User: The target is YybR, a putative bacterial HTH-type transcriptional regulator.

Target sequence: MTGNNTKKTLSCPVETTLKIIGGRWKVLIVHFLFKGTQRFGELTRELNGVSAKVLSTQLRELEADGIIHREEFDETPPKVEYSLTPLGRSLEQVLSSMDAWGRTVEGRQPNDNPSSSIAPLPNHNGDLDHLS

Starting minibinder sequence: PSEAELEVMDAELARSMRAAMRRVVEAGREFVRRIRAEGDEGAARRLMRFLRIVFDYFELLYLEERERRRRS

The two are predicted to dock like this:
């Protein structure tokens, strides 16, 4: 129940920034899952700057929305893997258009992308009031 | 660069982003329509929520790139 006041659209820059940052991680999580099934640690490394608590929250929300699938294996220690659902996979063309635009804009070559080339995380202000 | 040159750069970047956004919107609407035709309104709503997130993030990337160009 807490946080209802902070979730309302009251033109509060802090609330807007938090929604945008959370959305940023969700888009990046889905983007990296196009490569295939990933484990929590792999996602943490790909999403430089995300805390484990934030990542866990984003993954839980994506699972609740049916975008990703979380599978836990009965091992010691337990192994958890994340993958895209059919609904999540349907987003590939949407996100690919976004990625292609970003690459064209930066002049980046479509090359050794998997490990050494990361889409820049916007750590600067992205406080968006993208309507008005 | 002069202010006039910056405005030209901004306009070109905005045009490029608008073209890409149009493709994103069309693709998203097509998938939502298919899901609704199958009667799964819950999945359609969840997809629309995520598409809104994609649009917001796309605008963020545009603003970051515009700012980067103006600084350099």
């Amino acid at each position: 129940m807490t946080g209802n006041n902070t979730k309302k659209t009251l033109s509060c820059p802090v609330e807007t920034t938090l929604k945008i940052i959370g959305g940023r991680w969700k888009v990046l999580i889905v983007h990296f899952l196009f490569k295939g099934t990933q484990r929590f640690g792999e996602l943490t490394r790909e999403l430089n700057g995300v805390s484990a608590k934030v990542l866990s929250t984003q993954l839980r929300e994506l699972e609740a929305d049916g975008i990703i699938h979380r599978e836990e294996f009965d091992e010691t220690p337990p192994k958890v893997e994340y993958s895209l659902t059919p609904l999540g996979r349907s987003l590939e063309q949407v996100l690919s258009s976004m990625d292609a635009w970003g690459r064209t804009v930066e002049g980046r070559q479509p090359n050794d992308n998997p490990s050494s080339s990361i889409a820049p995380l916007p750590n600067h202000n992205g406080d968006l009031d993208h309507l008005s | 660069p002069s202010e006039a040159e910056l405005e030209v750069m901004d306009a070109e970047l905005a045009r490029s982003m608008r073209a890409a956004m149009r493709r994103v919107v069309e693709a998203g609407r097509e998938f939502v329509r298919r899901i609704r035709a199958e009667g799964d309104e819950g999945a359609a709503r969840r997809l629309m929520r995520f598409l809104r997130i994609v649009f917001d993030y796309f605008e963020l990337l545009y603003l970051e790139e515009r700012e980067r160009r103006r600084r350099s």

All structures and outcomes here come from computed predictions of the interface, not from measurements.

In the first trial, is the binder's M17F/A27D variant predicted to bind the target more strongly?

Expert: Yes, it is predicted to bind far more strongly. The starting design cannot be placed reliably on the target, whereas the variant rests Phe17 against target Trp101 and Asp27 against target Gln93, both from the binder's first helix. An aromatic ring plausibly suits the tryptophan, and a polar side chain the glutamine, but neither mutation can be credited alone. Both carry forward.

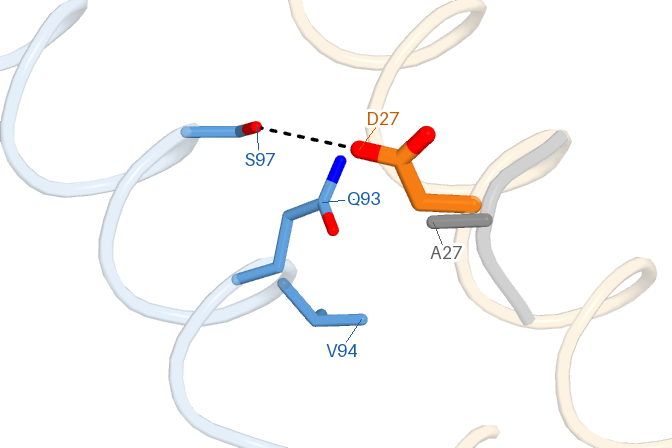
A27D near target Gln93, Val94 and Ser97, with the old side chain gray, the new one orange and target residues blue. The close-ups each come from a single predicted structure, whose polar contacts are dashed; only those that persist from model to model count as bonds in the text.

User: Should E65M/R69E bind worse than the best design so far?

Expert: No, its predicted binding is about the same. On the binder's second helix, Met65 keeps the glutamate's contacts with target Trp101 and Val105 and adds Glu106, while binder Leu13 and Leu61 gain packing nearby. However, Arg69 hydrogen-bonds to the backbone of target Val105, which Glu69 only grazes. The gains and losses may cancel, and neither mutation is kept.

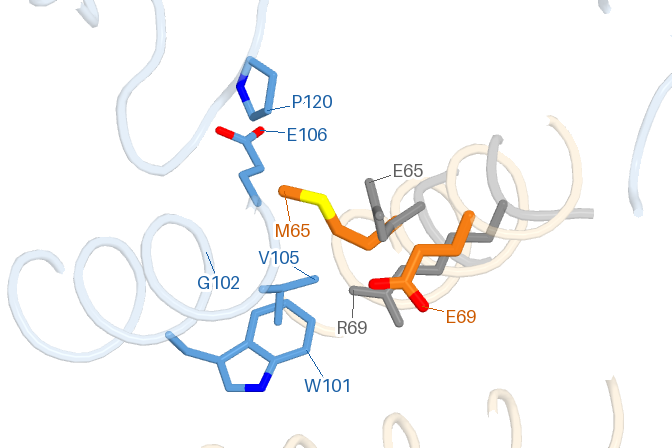
E65M/R69E beside target Trp101, Val105 and Glu106.

User: Does F58D reduce the binder's affinity?

Expert: Yes, it sharply reduces predicted affinity. Phe58, on the second helix, lies against target Met98 and Trp101, and with aspartate there the binder has no reliable placement. Burying a small charged group where a ring meets hydrophobic side chains is probably costly, so Phe58 stays.

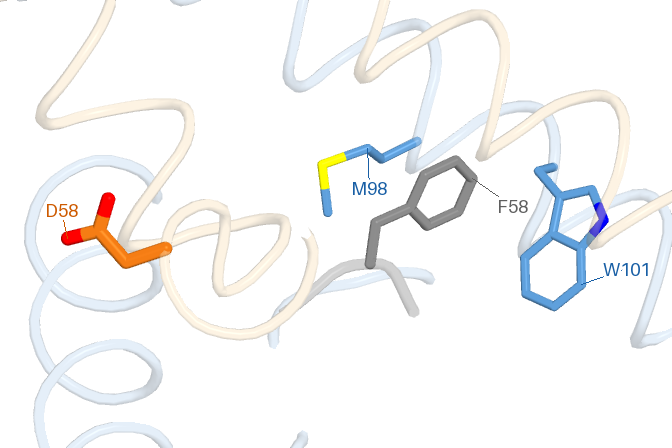
F58D laid onto the earlier design's pose, beside target Met98 and Trp101.

User: Is Y57I predicted to bind more strongly?

Expert: No, the prediction is comparable. Tyr57, on the second helix, touches target Arg24, Val27 and Met98, while the shorter isoleucine meets Gly23 and Arg24. The ring appears dispensable, but replacing it brings no advantage, and tyrosine remains.

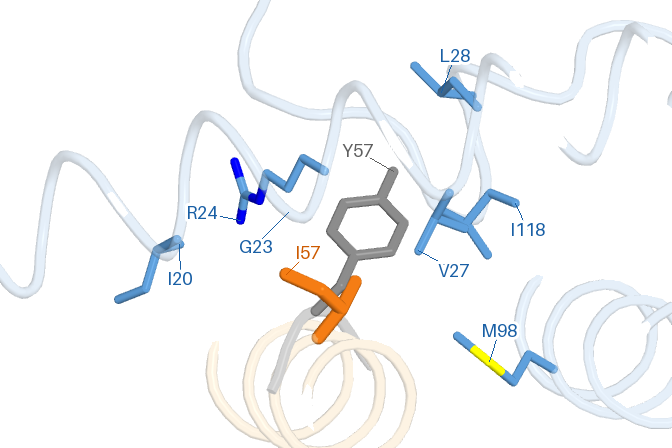
Y57I among target Gly23, Arg24, Val27 and Met98.

User: Would you expect L51P/I53M to bind worse than the best design so far?

Expert: Yes, it is expected to bind far worse and is dropped. Binder Leu51 contacts target Val94 and binder Ile53 contacts target Gly23, but the variant yields no trustworthy complex. Proline lacks the backbone hydrogen-bond donor a helix needs and may distort the second helix, although this trial cannot separate the two mutations.

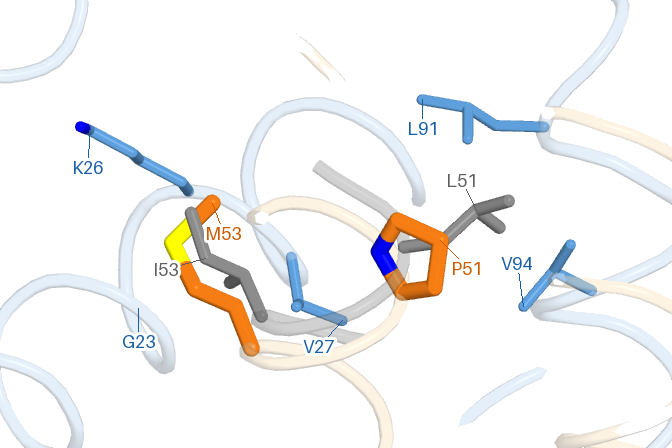
L51P/I53M with target Gly23, Lys26, Leu91 and Val94.

User: Does G28P lower affinity for the target?

Expert: Yes, computed affinity falls steeply. Gly28, in the first helix, only brushes target Val94, yet with proline the binder has no dependable position. Losing so light a contact seems an unlikely cause, and a disturbed helix is more plausible. Glycine stays.

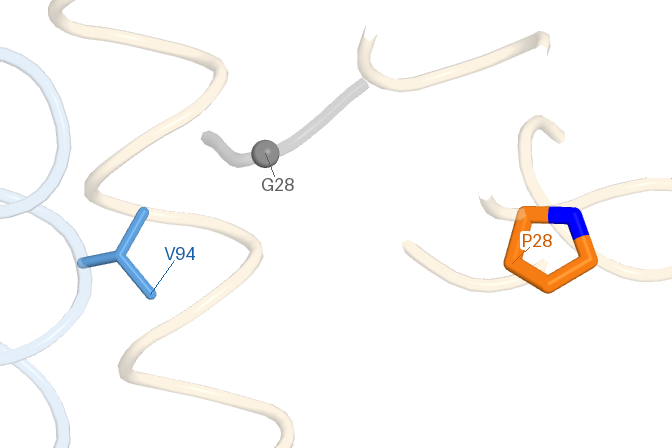
G28P overlaid on the earlier design's pose, near target Val94.

User: Is D27N predicted to strengthen binding?

Expert: No, predicted binding is similar. Binder Asp27 rests on target Gln93, and asparagine keeps that contact while adding Val94. The two side chains are close in shape, which suggests that the negative charge is not essential here. Asp27 is retained.

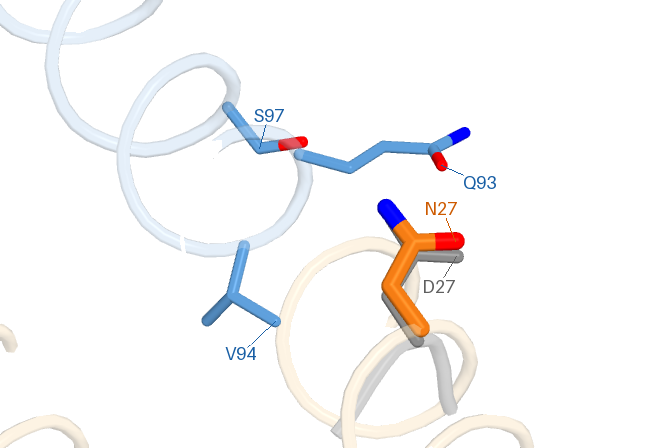
D27N facing target Gln93, Val94 and Ser97.

User: Should F50M bind worse than the best design so far?

Expert: No, it is predicted to bind far better. Phe50, on the second helix, sits among target Lys26, Val30, Leu62, Ile67 and Leu91. Methionine occupies the same largely hydrophobic pocket, touching Val27 instead of Val30, while binder Ile35 loses contact with target Leu87. The flexible chain may fit this pocket more comfortably than phenylalanine does, though the contacts alone do not explain so large a gain. F50M carries forward.

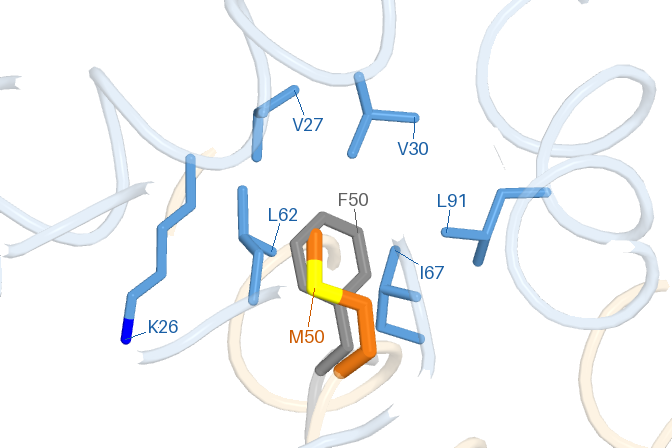
F50M among target Lys26, Val27, Val30, Leu62, Ile67 and Leu91.

User: Does Y57Q/S72F reduce affinity?

Expert: No, it leaves predicted affinity about where it is. Gln57 gives up the tyrosine's contact with target Met98 but keeps Arg24 and Val27, adds Gly23 and hydrogen-bonds to the backbone of Ile20. Binder residue 72, in the terminal loop, makes no lasting contact as serine or phenylalanine. Elsewhere, binder Leu51 and Leu61 gain packing and Val24 loses some. The exchanges appear to balance, and the pair is set aside.

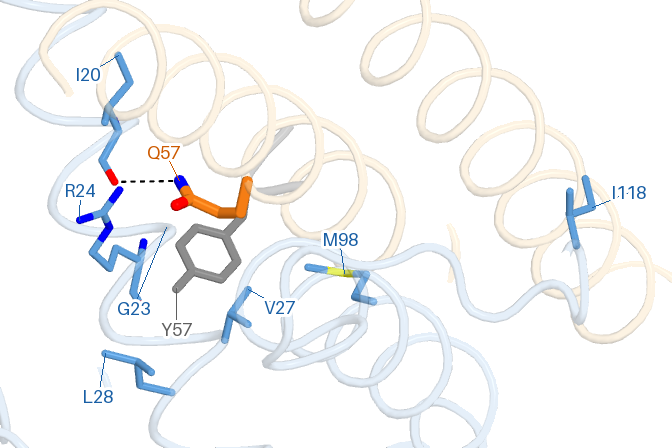
Y57Q near target Ile20, Gly23, Arg24, Val27 and Met98.

User: Is L60F predicted to bind more tightly?

Expert: No, it is modelled as comparable. Leu60, on the second helix, touches target Ile20, and phenylalanine reaches Leu121 as well. Meanwhile, the salt bridge between binder Glu64 and target Arg24 disappears, perhaps offsetting the extra packing. Leucine stays.

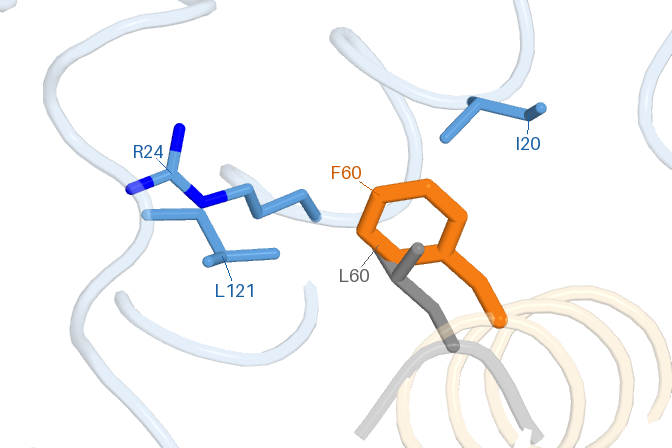
L60F with target Ile20, Arg24 and Leu121.

User: Should R49F/R69S be a weaker binder than the best design so far?

Expert: Yes, it is predicted to be much weaker. Arg49, on the second helix, forms a salt bridge with target Asp65, which phenylalanine scarcely reaches. Binder Arg69 skims target Val105 and Arg108, whereas serine makes no persistent contact. Binder Val24 also loses target Ser97, and binder Asp27 its hydrogen bond to target Gln93. The missing salt bridge is a plausible cause, but R49F is not tested alone. Both arginines remain.

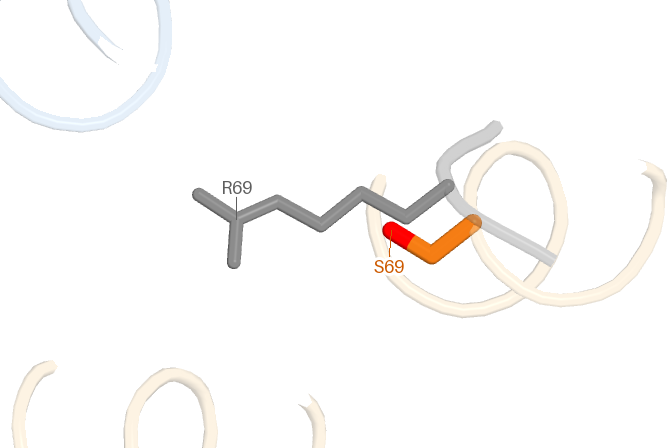
R69S with the old binder laid onto the new pose and no target residue close enough to draw.

User: Does V54L reduce the binder's affinity?

Expert: Yes, predicted affinity drops. Val54, on the second helix, nestles against target Leu95 and Met98. Leucine keeps Leu95 and reaches Val27, Leu91 and Val94, but loses Met98. The larger side chain may crowd a closely fitting spot, so touching more residues need not help. Valine is kept.

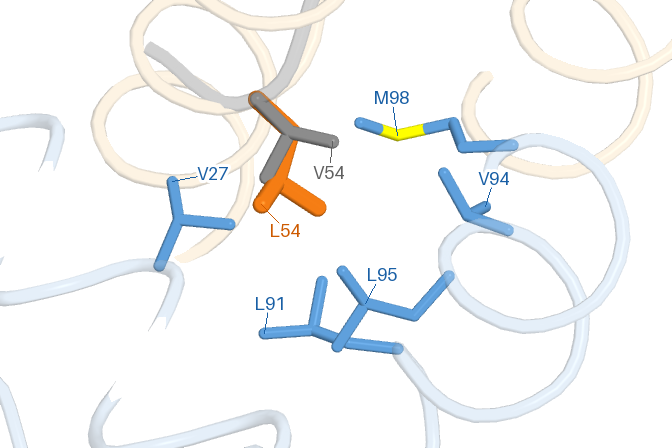
V54L among target Val27, Leu91, Val94, Leu95 and Met98.

User: Is E65H predicted to bind more strongly?

Expert: No, expected binding is much the same. Binder Glu65 touches target Val105, and histidine adds Trp101 and Glu106. Binder Leu13 and Arg68 also gain packing, but Val24 loses target Ser97 and Glu64 loses its salt bridge to target Arg24. This looks like an even trade, and the mutation is not adopted.

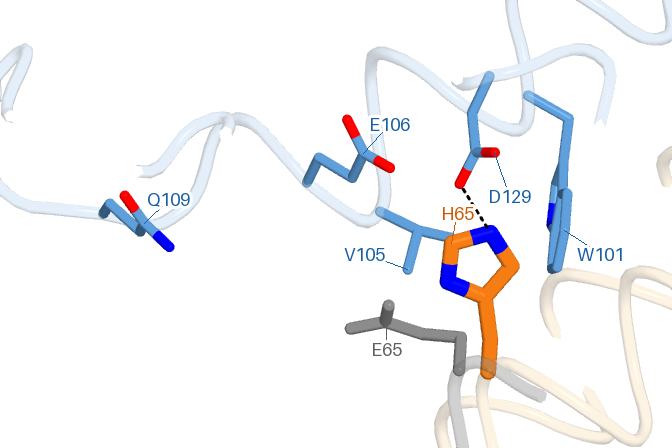
E65H near target Trp101, Val105 and Glu106.

User: Would F31A be expected to bind worse than the best design so far?

Expert: No, it is expected to bind better. Position 31, on the first helix, contacts target Ser90 with either side chain. With alanine, binder Arg23, Val24 and Asp27 gain contacts with target Ser97, Met98 and Val94, respectively, although Asp27 loses its hydrogen bond to target Gln93. Removing the bulky ring may let the helix settle closer. F31A carries forward.

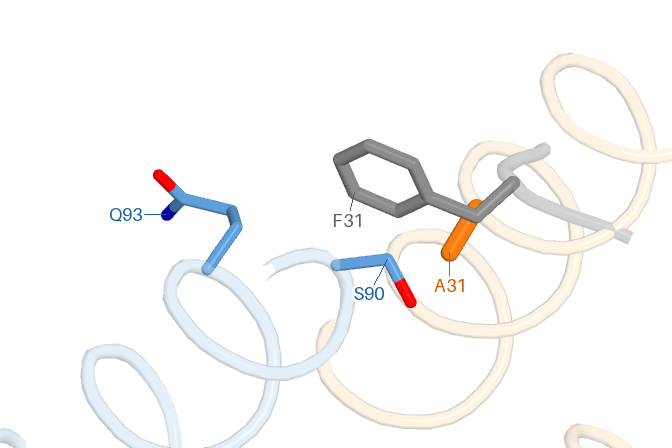
F31A beside target Ser90 and Gln93.

User: Does L61Y weaken binding?

Expert: No, predicted binding hardly changes. Leu61, on the second helix, lightly touches target Met98 and Trp101. Tyrosine lies against Trp101, Gly102 and Pro120 and hydrogen-bonds to Glu106. The contacts do not explain why this brings no benefit. Leu61 stays.

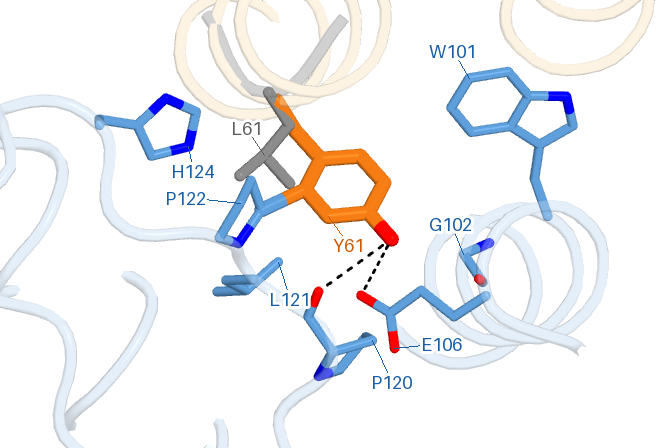
L61Y with target Trp101, Gly102, Glu106 and Pro120.

User: Is I53R/Y57F predicted to bind more strongly?

Expert: No, the prediction is comparable, and neither mutation is kept. Arg53 retains the isoleucine's contact with target Gly23 and forms a salt bridge with Asp65, but also presses against the positively charged Lys26, so attraction and repulsion may cancel. Binder Phe57 keeps the tyrosine's contacts and adds target Leu28, while binder Val54 loses target Met98.

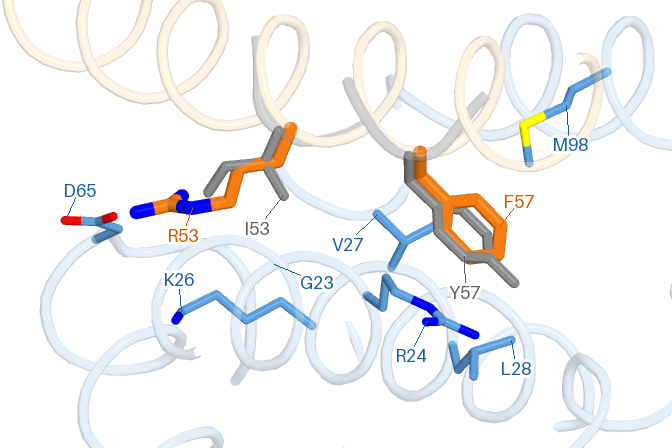
I53R/Y57F near target Gly23, Lys26, Leu28, Asp65 and Met98.

User: Should D56E bind worse than the best design so far?

Expert: No, it is predicted to bind about equally well. Neither aspartate nor glutamate at this second-helix position contacts the target consistently, so a longer side chain with the same charge probably has little to act on. Asp56 remains.

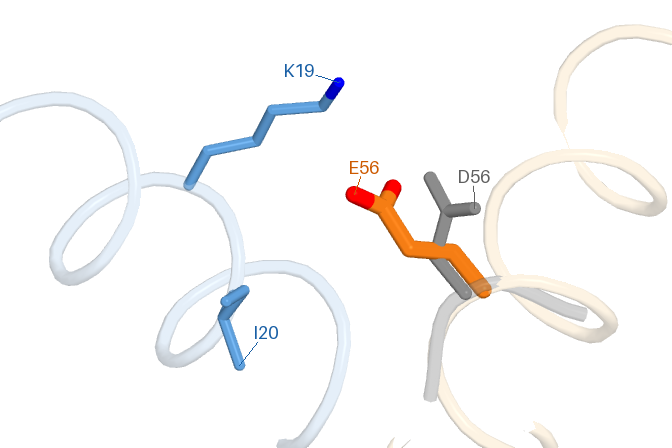
D56E with target Lys19 and Ile20.

User: Does M50Y reduce affinity?

Expert: No, computed affinity is essentially unchanged. Tyrosine keeps the methionine's contacts with target Lys26, Leu62, Ile67 and Leu91, swaps Val27 for Val30 and hydrogen-bonds to the backbone of Lys26. The pocket therefore seems able to hold a ring. The hydroxyl may supply something phenylalanine lacks, though the binder now also carries F31A, which clouds that comparison. Met50 stays.

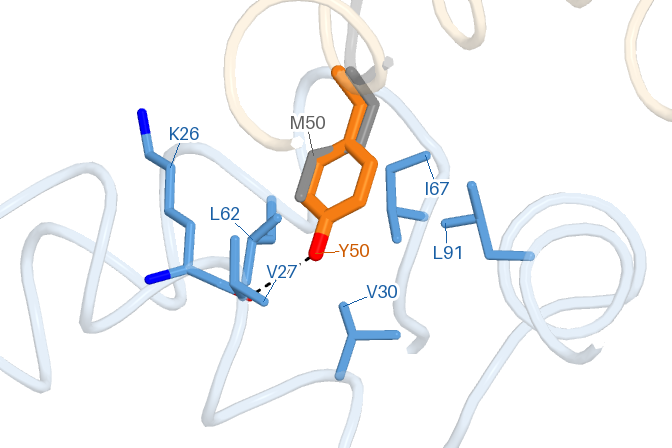
M50Y among target Lys26, Val27, Val30, Leu62, Ile67 and Leu91.

User: Is F58D/R68A predicted to bind more strongly?

Expert: No, it is predicted to bind far more weakly and is discarded. Binder Phe58 lies against target Met98 and Trp101, while Arg68, further along the same helix, has no regular partner on the target. The variant has no convincing bound arrangement. Since F58D alone has the same effect on an earlier design, it is probably enough to explain this result.

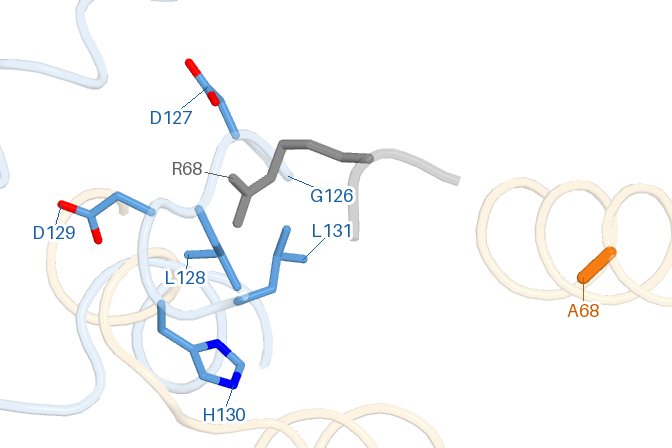
R68A laid onto the earlier design's pose, with target Asp127, Leu128 and Asp129.

User: Which design is best overall, and what does this target want from a binder?

Expert: The best design carries M17F/A27D/F31A/F50M and is predicted to bind far better than the start, with a confidently modelled interface.

Final sequence: PSEAELEVMDAELARSFRAAMRRVVEDGREAVRRIRAEGDEGAARRLMRMLRIVFDYFELLYLEERERRRRS

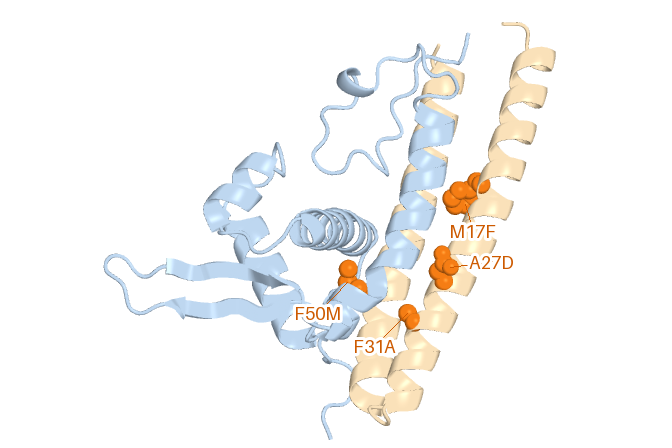
The whole final complex, with the target pale blue, the binder pale orange and side chains that differ from the start as orange spheres.

The predictions favor a hydrophobic face spread across both binder helices. Binder Phe58 covers target Met98 and Trp101, and Phe17 meets the same tryptophan from the other helix. At binder position 50, methionine suits the pocket around target Leu62, Ile67 and Leu91 much better than phenylalanine, with tyrosine a comparable alternative to methionine. Smaller side chains are preferred at position 54, valine over leucine, and at position 31, alanine over phenylalanine.

Polar contacts border this face. Binder Arg49, paired with target Asp65, looks worth keeping, although the evidence comes from a double mutation. Binder position 27 accepts aspartate or asparagine beside target Gln93. Positions 56, 57, 60, 61 and 65 tolerate the replacements tried, and extra contacts from this region bring no predicted gain.

The predictions argue against aspartate at binder position 58, extra bulk at 31 or 54, and proline within the helices, even at a position that hardly meets the target.